Biochemist: How does an antibody grip a surface where nonpolar patches lie among acidic and basic side chains, all costly to strip of water? The target is a HypC/HybG/HupF family hydrogenase formation chaperone from the TACK group, and the binder is an Fv, numbered sequentially along each chain.

Target: MCLGIPARIVNVKGDRAVVDFGGVTREVDTSLIEVSPGDYVIVHAGIVISKVDREEAEETLKLLKEIVEAISGREGPDG

Starting Fv: VH: QVQLVQSGAEVKKPGASVKVSCKAFGYTFNLHYIHWVRQAPGQGLEWVGWINPDIGITNYAQKFQGRVTMTRDTSISTAYMELSRLRSDDTAVYYCAREKFFYPALEIWGQGTMVTVSS VL: DIQMTQSPSSVSASVGDRVTIACRASESINNDLNWYQQRPGKAPQLLIYAASKLQSGVPSRFSGSGSGTDFTLTINSLQPEDFATYYCQQEFNLVWTFGGGTKLEIK

Structure prediction before any mutation:
Amino acid sequence: MCLGIPARIVNVKGDRAVVDFGGVTREVDTSLIEVSPGDYVIVHAGIVISKVDREEAEETLKLLKEIVEAISGREGPDG
Amino acid sequence: QVQLVQSGAEVKKPGASVKVSCKAFGYTFNLHYIHWVRQAPGQGLEWVGWINPDIGITNYAQKFQGRVTMTRDTSISTAYMELSRLRSDDTAVYYCAREKFFYPALEIWGQGTMVTVSS
Amino acid sequence: DIQMTQSPSSVSASVGDRVTIACRASESINNDLNWYQQRPGKAPQLLIYAASKLQSGVPSRFSGSGSGTDFTLTINSLQPEDFATYYCQQEFNLVWTFGGGTKLEIK
Repeated sequence: MCLGIPARIVNVKGDRAVVDFGGVTREVDTSLIEVSPGDYVIVHAGIVISKVDREEAEETLKLLKEIVEAISGREGPDG
Repeated sequence: QVQLVQSGAEVKKPGASVKVSCKAFGYTFNLHYIHWVRQAPGQGLEWVGWINPDIGITNYAQKFQGRVTMTRDTSISTAYMELSRLRSDDTAVYYCAREKFFYPALEIWGQGTMVTVSS
Repeated sequence: DIQMTQSPSSVSASVGDRVTIACRASESINNDLNWYQQRPGKAPQLLIYAASKLQSGVPSRFSGSGSGTDFTLTINSLQPEDFATYYCQQEFNLVWTFGGGTKLEIK
């Protein structure tokens, strides 16, 4: 089972790309999957492992952000 | 609240350049791509290109490659589009527009900037 | 480039009517299709994204359908404020293209 984080390809150079994880950009390895700027992808352990539909990517990213907020924001009644 | 405010109308002669500004309010400027779309009088919408405001990387329609430059100044939350070697068929309203968060659809639009190119 | 063909180019309709606008892509674009409304003298506004998802704040009388090459925008029970020009736009690849527009006029 492989959990990955959705990202958008911003720029491609050789077998590496700059990706946007929804406001955070990082360089990732693209040696497994051919990509173009604007593609939506899943990144696992710094490697692009698949392309995904942008609707699916958006929904997944929103869900991941909600989970992170729920974990960090649910520690007590006083906020 | 969330809005894009563009610079005022411009009148230019053929061969000149124009630089249109687009100031963002009410959101985190770096999180959303900015596109430029133009509309000649009585005509439809034509995509010019986009800029990722976080890192400044751009993508332009082939028709404008070599004549358009899109930039931004993140310290004042402002995007720019400069079009050079103007000709009469560049007369149009130029819009900036912001994508939805992490989805390629233009959710917020500026009011438009009329650029008139006449001899 | 992916060409987007809208039909009809214009349509006359009355308040309360049901109107259907078609958009055809020159090649398959999955569901990567957005719809915009532009009232006279105003900037466009997003209506529908992902072919069928209603943008926040848009009345439920608007709906979108289709996938692949053939897409439809439907307006049920036309209101006075709906008289505008409608554009489809593909975002399947990085070279965005708009349809030619459909002008909806009151008659």

Structural biologist: None of these binders has been made or assayed; structures and binding effects alike are predictions. Each mutant is compared with the parent sequence, meaning the best so far.

Biochemist: True or false: light Leu94→Met changes binding very little.

Structural biologist: False; predicted binding improves, and this becomes the parent sequence. Both side chains rest against target Pro37. Flexible methionine may fit more comfortably, but the contacts alone don't explain the gain.

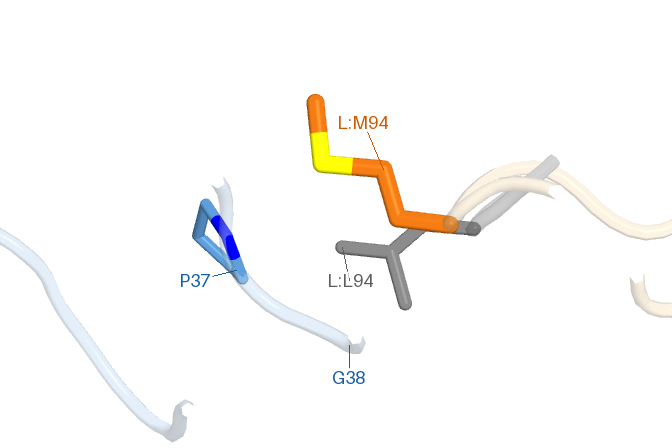
Light Leu94→Met beside target Pro37 and Gly38, with the old side chain gray, the new orange and target residues blue. Only one of the repeated predictions is pictured each time, with dashes for its possible hydrogen bonds; a bond that most other predictions lack is treated as absent in the text.

Biochemist: Is heavy Phe102→Asn + light Phe92→Tyr worth synthesizing for tighter binding?

Structural biologist: No, it is predicted to bind far worse. Heavy Phe102 nestles among target Pro6, Ala7, Gly22, Tyr40, Ala57, Glu58 and Leu61, while the light Phe92 backbone hydrogen-bonds to target Arg54. The mutant cannot be placed reliably. Small, polar asparagine probably underfills that pocket, though the replacements aren't separated.

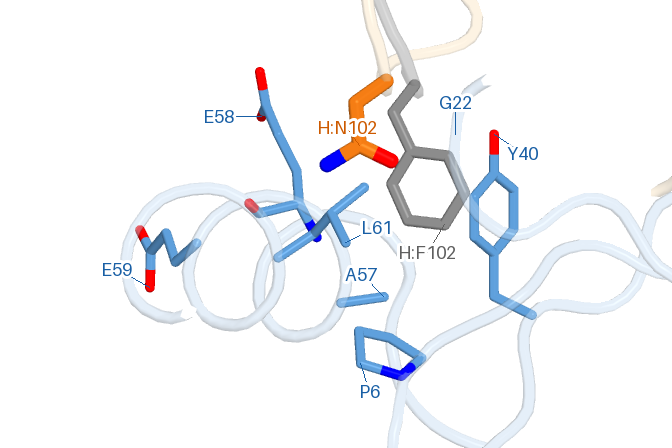
Heavy Phe102→Asn, overlaid on the parent pose, near target Pro6, Tyr40 and Leu61.

Biochemist: Would heavy Pro104→Leu compromise the hold on the target?

Structural biologist: Yes, severely, in the prediction. This CDR-H3 proline lies against target Tyr40 and Arg54. With leucine, no dependable binding arrangement emerges, suggesting that being nonpolar isn't enough.

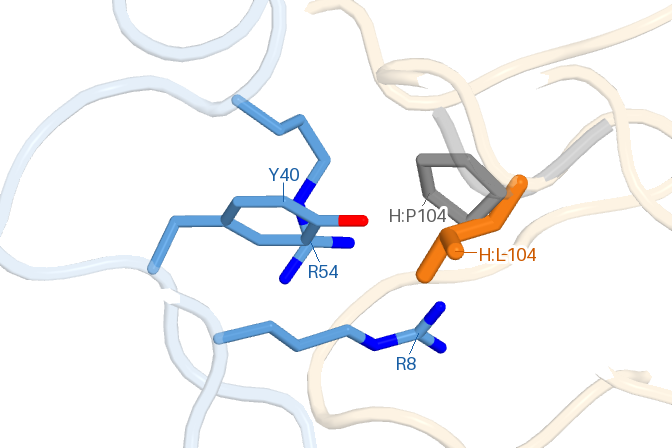
Heavy Pro104→Leu, overlaid on the parent pose, near target Arg8, Tyr40 and Arg54.

Biochemist: Would heavy Pro104→Asn bind better or worse than the parent sequence?

Structural biologist: Far worse, as modelled. An amide could in principle hydrogen-bond to target Tyr40 or Arg54, where proline only packs, yet the complex becomes uncertain.

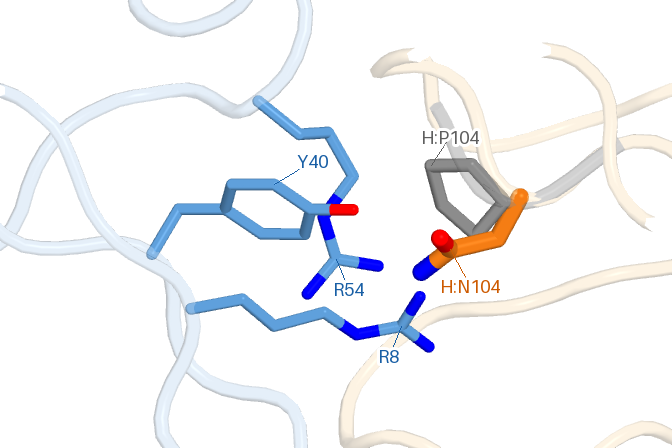
Heavy Pro104→Asn, overlaid on the parent pose, near target Arg8, Tyr40 and Arg54.

Biochemist: True or false: heavy Pro104→Met makes little difference.

Structural biologist: False; predicted binding deteriorates sharply, with no clear placement against target Tyr40 and Arg54. Since branched, polar and flexible replacements all fare badly, I infer that proline's compact ring and restricted backbone shape the loop.

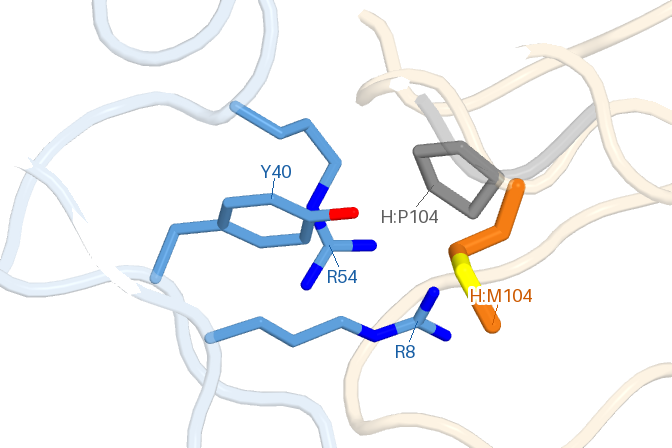
Heavy Pro104→Met, overlaid on the parent pose, near target Arg8, Tyr40 and Arg54.

Biochemist: Is heavy Phe101→Arg + light Asn31→Gln worth making?

Structural biologist: No, expect much weaker binding. Heavy Phe101 leans on target Gly22, Leu61 and Lys65, and light Asn31 hydrogen-bonds to target Glu55. The mutant's contacts are uncertain. Arginine might repel that lysine, or longer glutamine might misplace its amide.

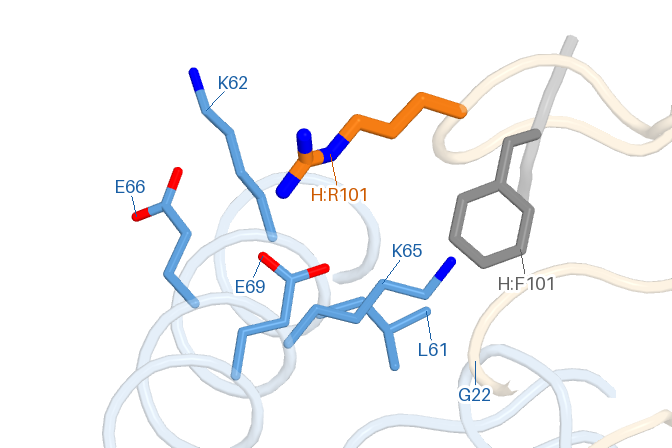
Heavy Phe101→Arg near target Gly22, Leu61, Lys62 and Lys65.

Biochemist: Would heavy Leu31→Glu loosen the hold?

Structural biologist: Unlikely; the modelled hold tightens, and the replacement is kept. Leucine only grazes target Gly22 and Gly23, whereas glutamate forms a salt bridge with target Lys65, plausibly putting an underused position to work. Elsewhere, heavy Phe102 gains contact with target Phe21 and light Met94 with target Arg8, while light Glu91 loses its backbone hydrogen bond to target Arg54.

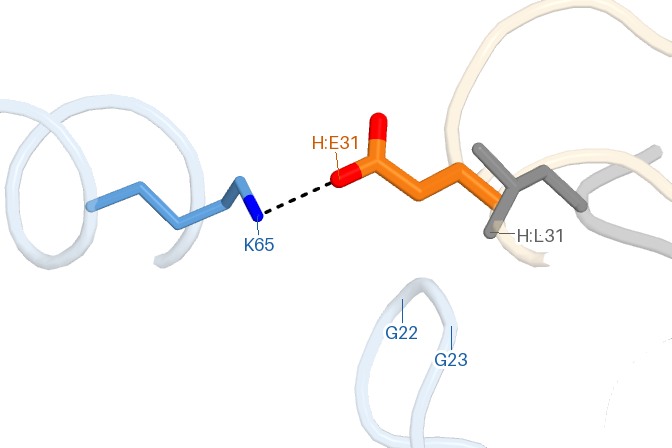
Heavy Leu31→Glu near target Gly22, Gly23 and Lys65.

Biochemist: Better or worse with heavy Ile55→Asn + heavy Phe102→Tyr?

Structural biologist: Much worse, by prediction, with no trustworthy pose. Heavy Ile55 touches target Thr25, and heavy Phe102 fills the pocket beside target Tyr40. Both replacements bring polar groups into packing contacts, so either could be responsible.

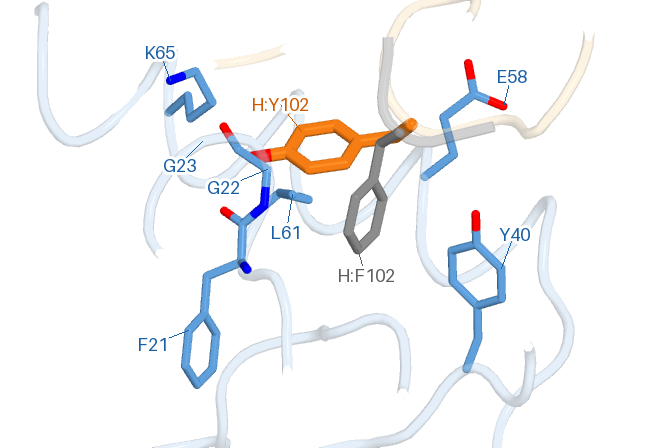
Heavy Phe102→Tyr, overlaid on the parent pose, near target Phe21, Tyr40 and Leu61.

Biochemist: True or false: heavy Ile55→Asn + heavy Glu99→Trp leaves binding much the same.

Structural biologist: False; computed binding falls steeply, and the geometry is unresolved. Bulky, neutral tryptophan cannot reproduce heavy Glu99's salt bridge with target Arg8. That is a plausible cause, although the change beside target Thr25 may contribute.

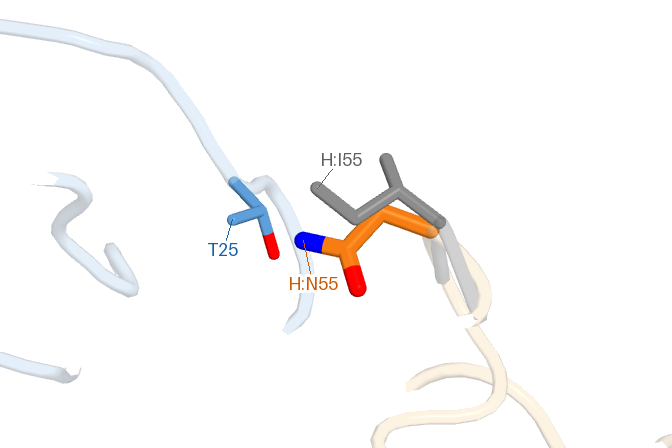
Heavy Ile55→Asn, overlaid on the parent pose, beside target Thr25.

Biochemist: Does heavy Glu31→Asn + light Met94→Glu merit synthesis?

Structural biologist: No, its predicted binding is far poorer. Heavy Asn31 gives up the bridge to target Lys65 and merely brushes Gly22, Gly23 and Asp78. Light Met94 covers target Arg8, Pro37 and Gly38, whereas glutamate retains only Pro37. Other contacts shift too, but lost charge pairing and reduced packing could both matter.

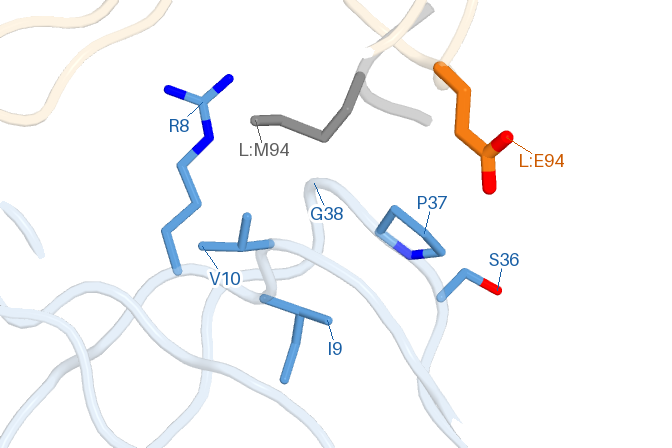
Light Met94→Glu near target Arg8, Val10, Pro37 and Gly38.

Biochemist: Would heavy Tyr33→Arg compromise the grip?

Structural biologist: Yes, a large loss is predicted. The tyrosine sits against target Asp20, which might seem to invite arginine, but no convincing complex results. Target Arg8 is also nearby and could repel it.

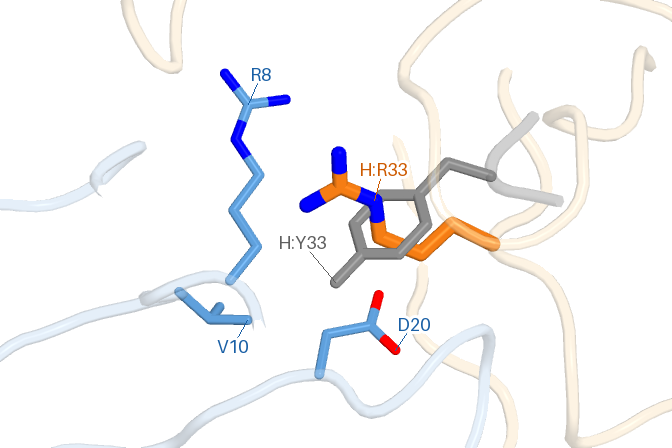
Heavy Tyr33→Arg near target Arg8, Val10 and Asp20.

Biochemist: Would heavy Glu99→Tyr + light Asp32→Tyr bind better or worse?

Structural biologist: Far worse in the model, which cannot settle on a pose. Heavy Glu99 pairs with target Arg8, and light Asp32 with target Arg54. The tyrosines remove those charges and add bulk, and their individual effects can't be separated.

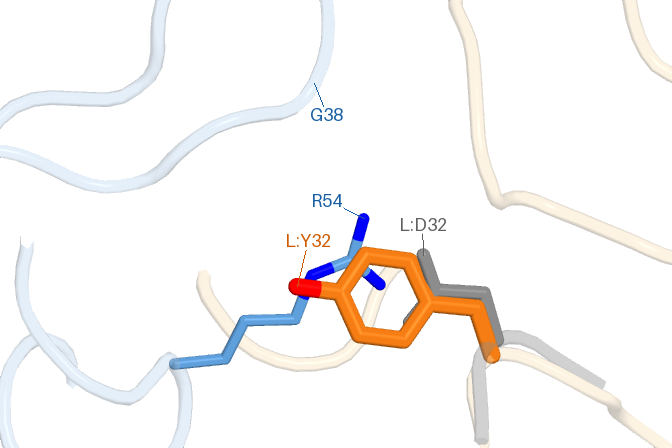
Light Asp32→Tyr, overlaid on the parent pose, near target Gly38 and Arg54.

Biochemist: True or false: heavy Tyr33→Leu hardly affects binding.

Structural biologist: False; expected binding drops greatly, and the packing against target Asp20 gives way to an uncertain interface. Leucine is neutral, so repulsion cannot explain both replacements here. More likely, the site suits tyrosine's flat ring, perhaps with its hydroxyl.

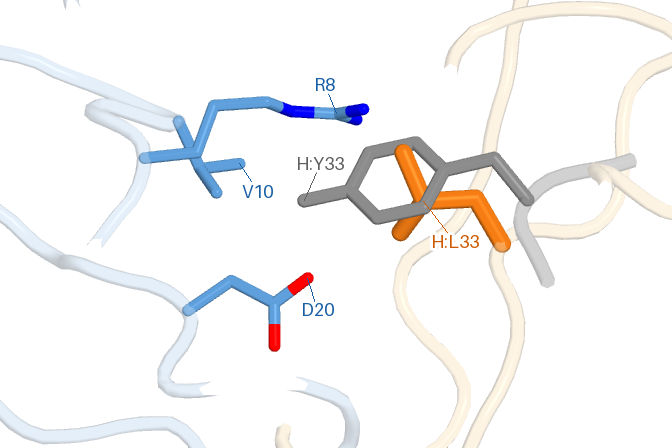
Heavy Tyr33→Leu near target Arg8, Val10 and Asp20.

Biochemist: Is heavy Glu99→Asp + heavy Phe102→Arg worth synthesizing?

Structural biologist: No, it is predicted to bind far worse and has no reliable placement. Aspartate keeps the charge but may fall short of target Arg8, while arginine brings charge into phenylalanine's largely nonpolar pocket. Either could hurt.

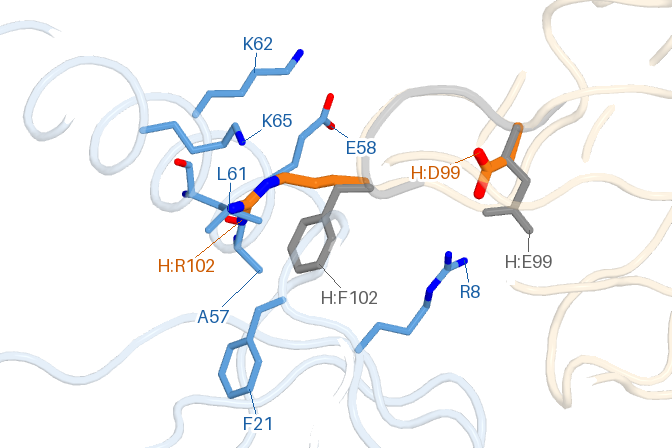
Heavy Glu99→Asp + heavy Phe102→Arg, overlaid on the parent pose, near target Arg8, Phe21, Glu58 and Leu61.

Biochemist: Would heavy Phe102→Tyr alone weaken the hold?

Structural biologist: Yes, greatly, according to the prediction. The ring keeps most of its neighbors, loses packing against target Pro6, and the tyrosine gains hydrogen bonds to the backbone of target Pro6, Ala7, Arg8 and Asp20. Heavy Glu31 also comes near the like-charged target Glu69. The contacts don't readily explain so large a loss; perhaps burying the hydroxyl costs more than its bonds repay.

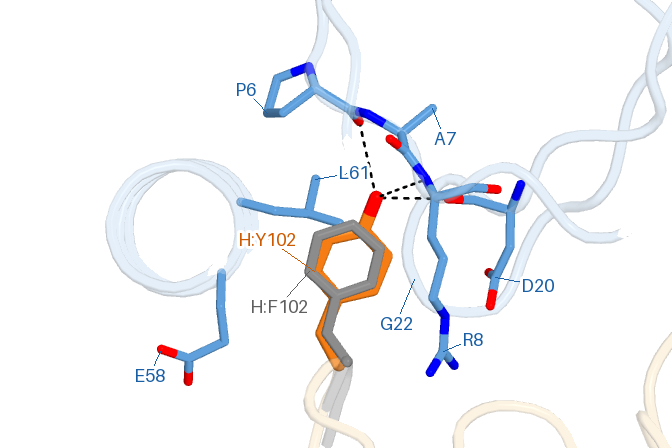
Heavy Phe102→Tyr among target Pro6, Ala7, Arg8 and Asp20.

Biochemist: Better or worse with heavy Ile55→Ala + heavy Tyr103→Trp?

Structural biologist: Better, as computed, and both join the parent sequence. Tyrosine contacts target Arg54, while the broader tryptophan extends along that helix to Glu55 and Glu58. Alanine still touches target Thr25. Heavy Tyr33 gains a hydrogen bond to target Asp20, heavy Asn52 switches its bond from target Thr25 to the Gly23 backbone, and heavy Asp54 meets target Val24, though heavy Phe102 loses target Phe21. Wider aromatic packing, a resettled CDR-H2, or both may help.

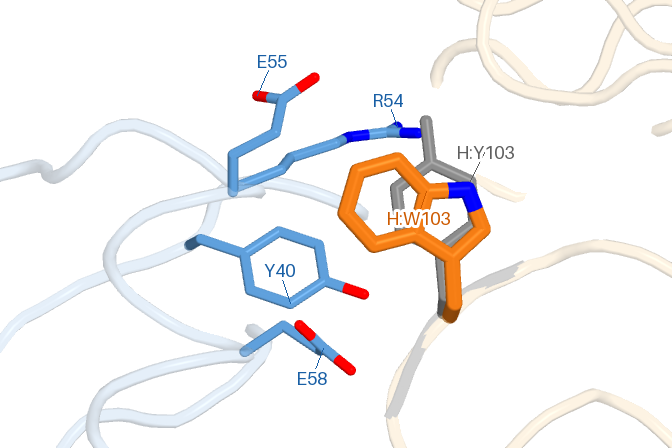
Heavy Tyr103→Trp near target Tyr40, Arg54, Glu55 and Glu58.

Biochemist: True or false: light Asp32→Ser + light Phe92→Arg changes binding very little.

Structural biologist: False; predicted binding improves, and both are kept. Serine surrenders aspartate's salt bridge and scarcely reaches target Arg54, which gains a hydrogen bond from light Asn31. Neither residue at light position 92 makes a persistent target contact in this comparison, so the gain has no clear explanation.

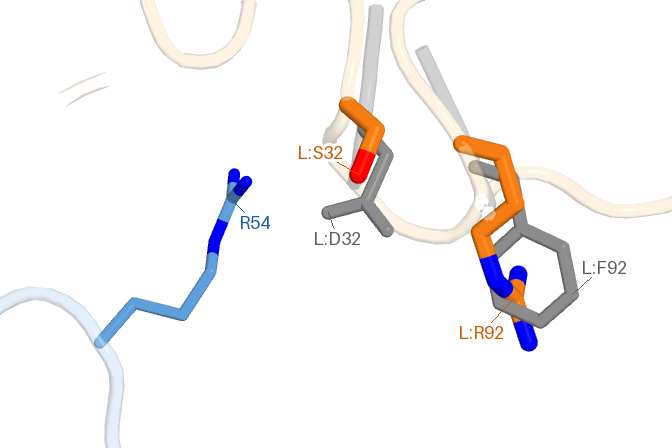
Light Asp32→Ser + light Phe92→Arg with target Arg54.

Biochemist: Which sequence ranks highest overall?

Structural biologist: That last mutant, which has a confidently modelled interface and is predicted to bind far better than the start. It carries heavy Leu31→Glu + Ile55→Ala + Tyr103→Trp and light Asp32→Ser + Phe92→Arg + Leu94→Met.

Its sequence: VH: QVQLVQSGAEVKKPGASVKVSCKAFGYTFNEHYIHWVRQAPGQGLEWVGWINPDAGITNYAQKFQGRVTMTRDTSISTAYMELSRLRSDDTAVYYCAREKFFWPALEIWGQGTMVTVSS VL: DIQMTQSPSSVSASVGDRVTIACRASESINNSLNWYQQRPGKAPQLLIYAASKLQSGVPSRFSGSGSGTDFTLTINSLQPEDFATYYCQQERNMVWTFGGGTKLEIK

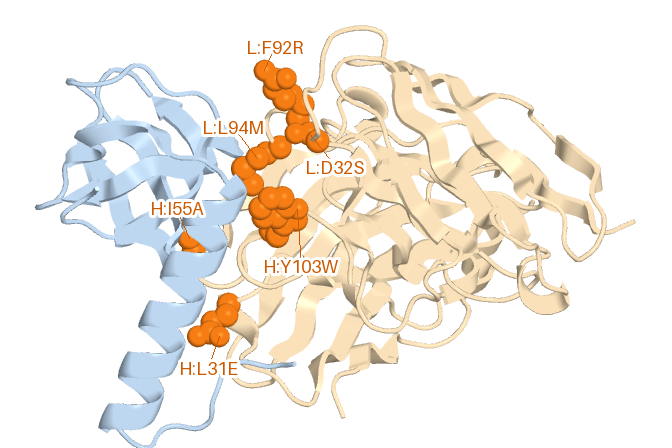
The whole final complex, with the target pale blue, the binder pale orange and side chains differing from the start as orange spheres.

Biochemist: So what does this target want from a binder?

Structural biologist: The predictions favor an aromatic CDR-H3: heavy Phe102 in the pocket between the target's strands and helix, heavy Phe101 against target Leu61 and Lys65, and heavy Trp103 along target Arg54, Glu55 and Glu58, with heavy Pro104 probably shaping the loop.

Around that core, they favor acids at heavy 31 and 99 facing target Lys65 and Arg8, heavy Tyr33 against target Asp20, and flexible, nonpolar light Met94 over target Pro37. Small side chains are accommodated at heavy 55 and light 32, at least alongside their partner replacements, while light Glu91 still pairs with target Arg54.

They argue against adding polarity at heavy 102, even a hydroxyl, and against replacing heavy Pro104 or Tyr33. Disturbing heavy Glu99 or Phe101 also looks risky, although that evidence comes only from paired replacements.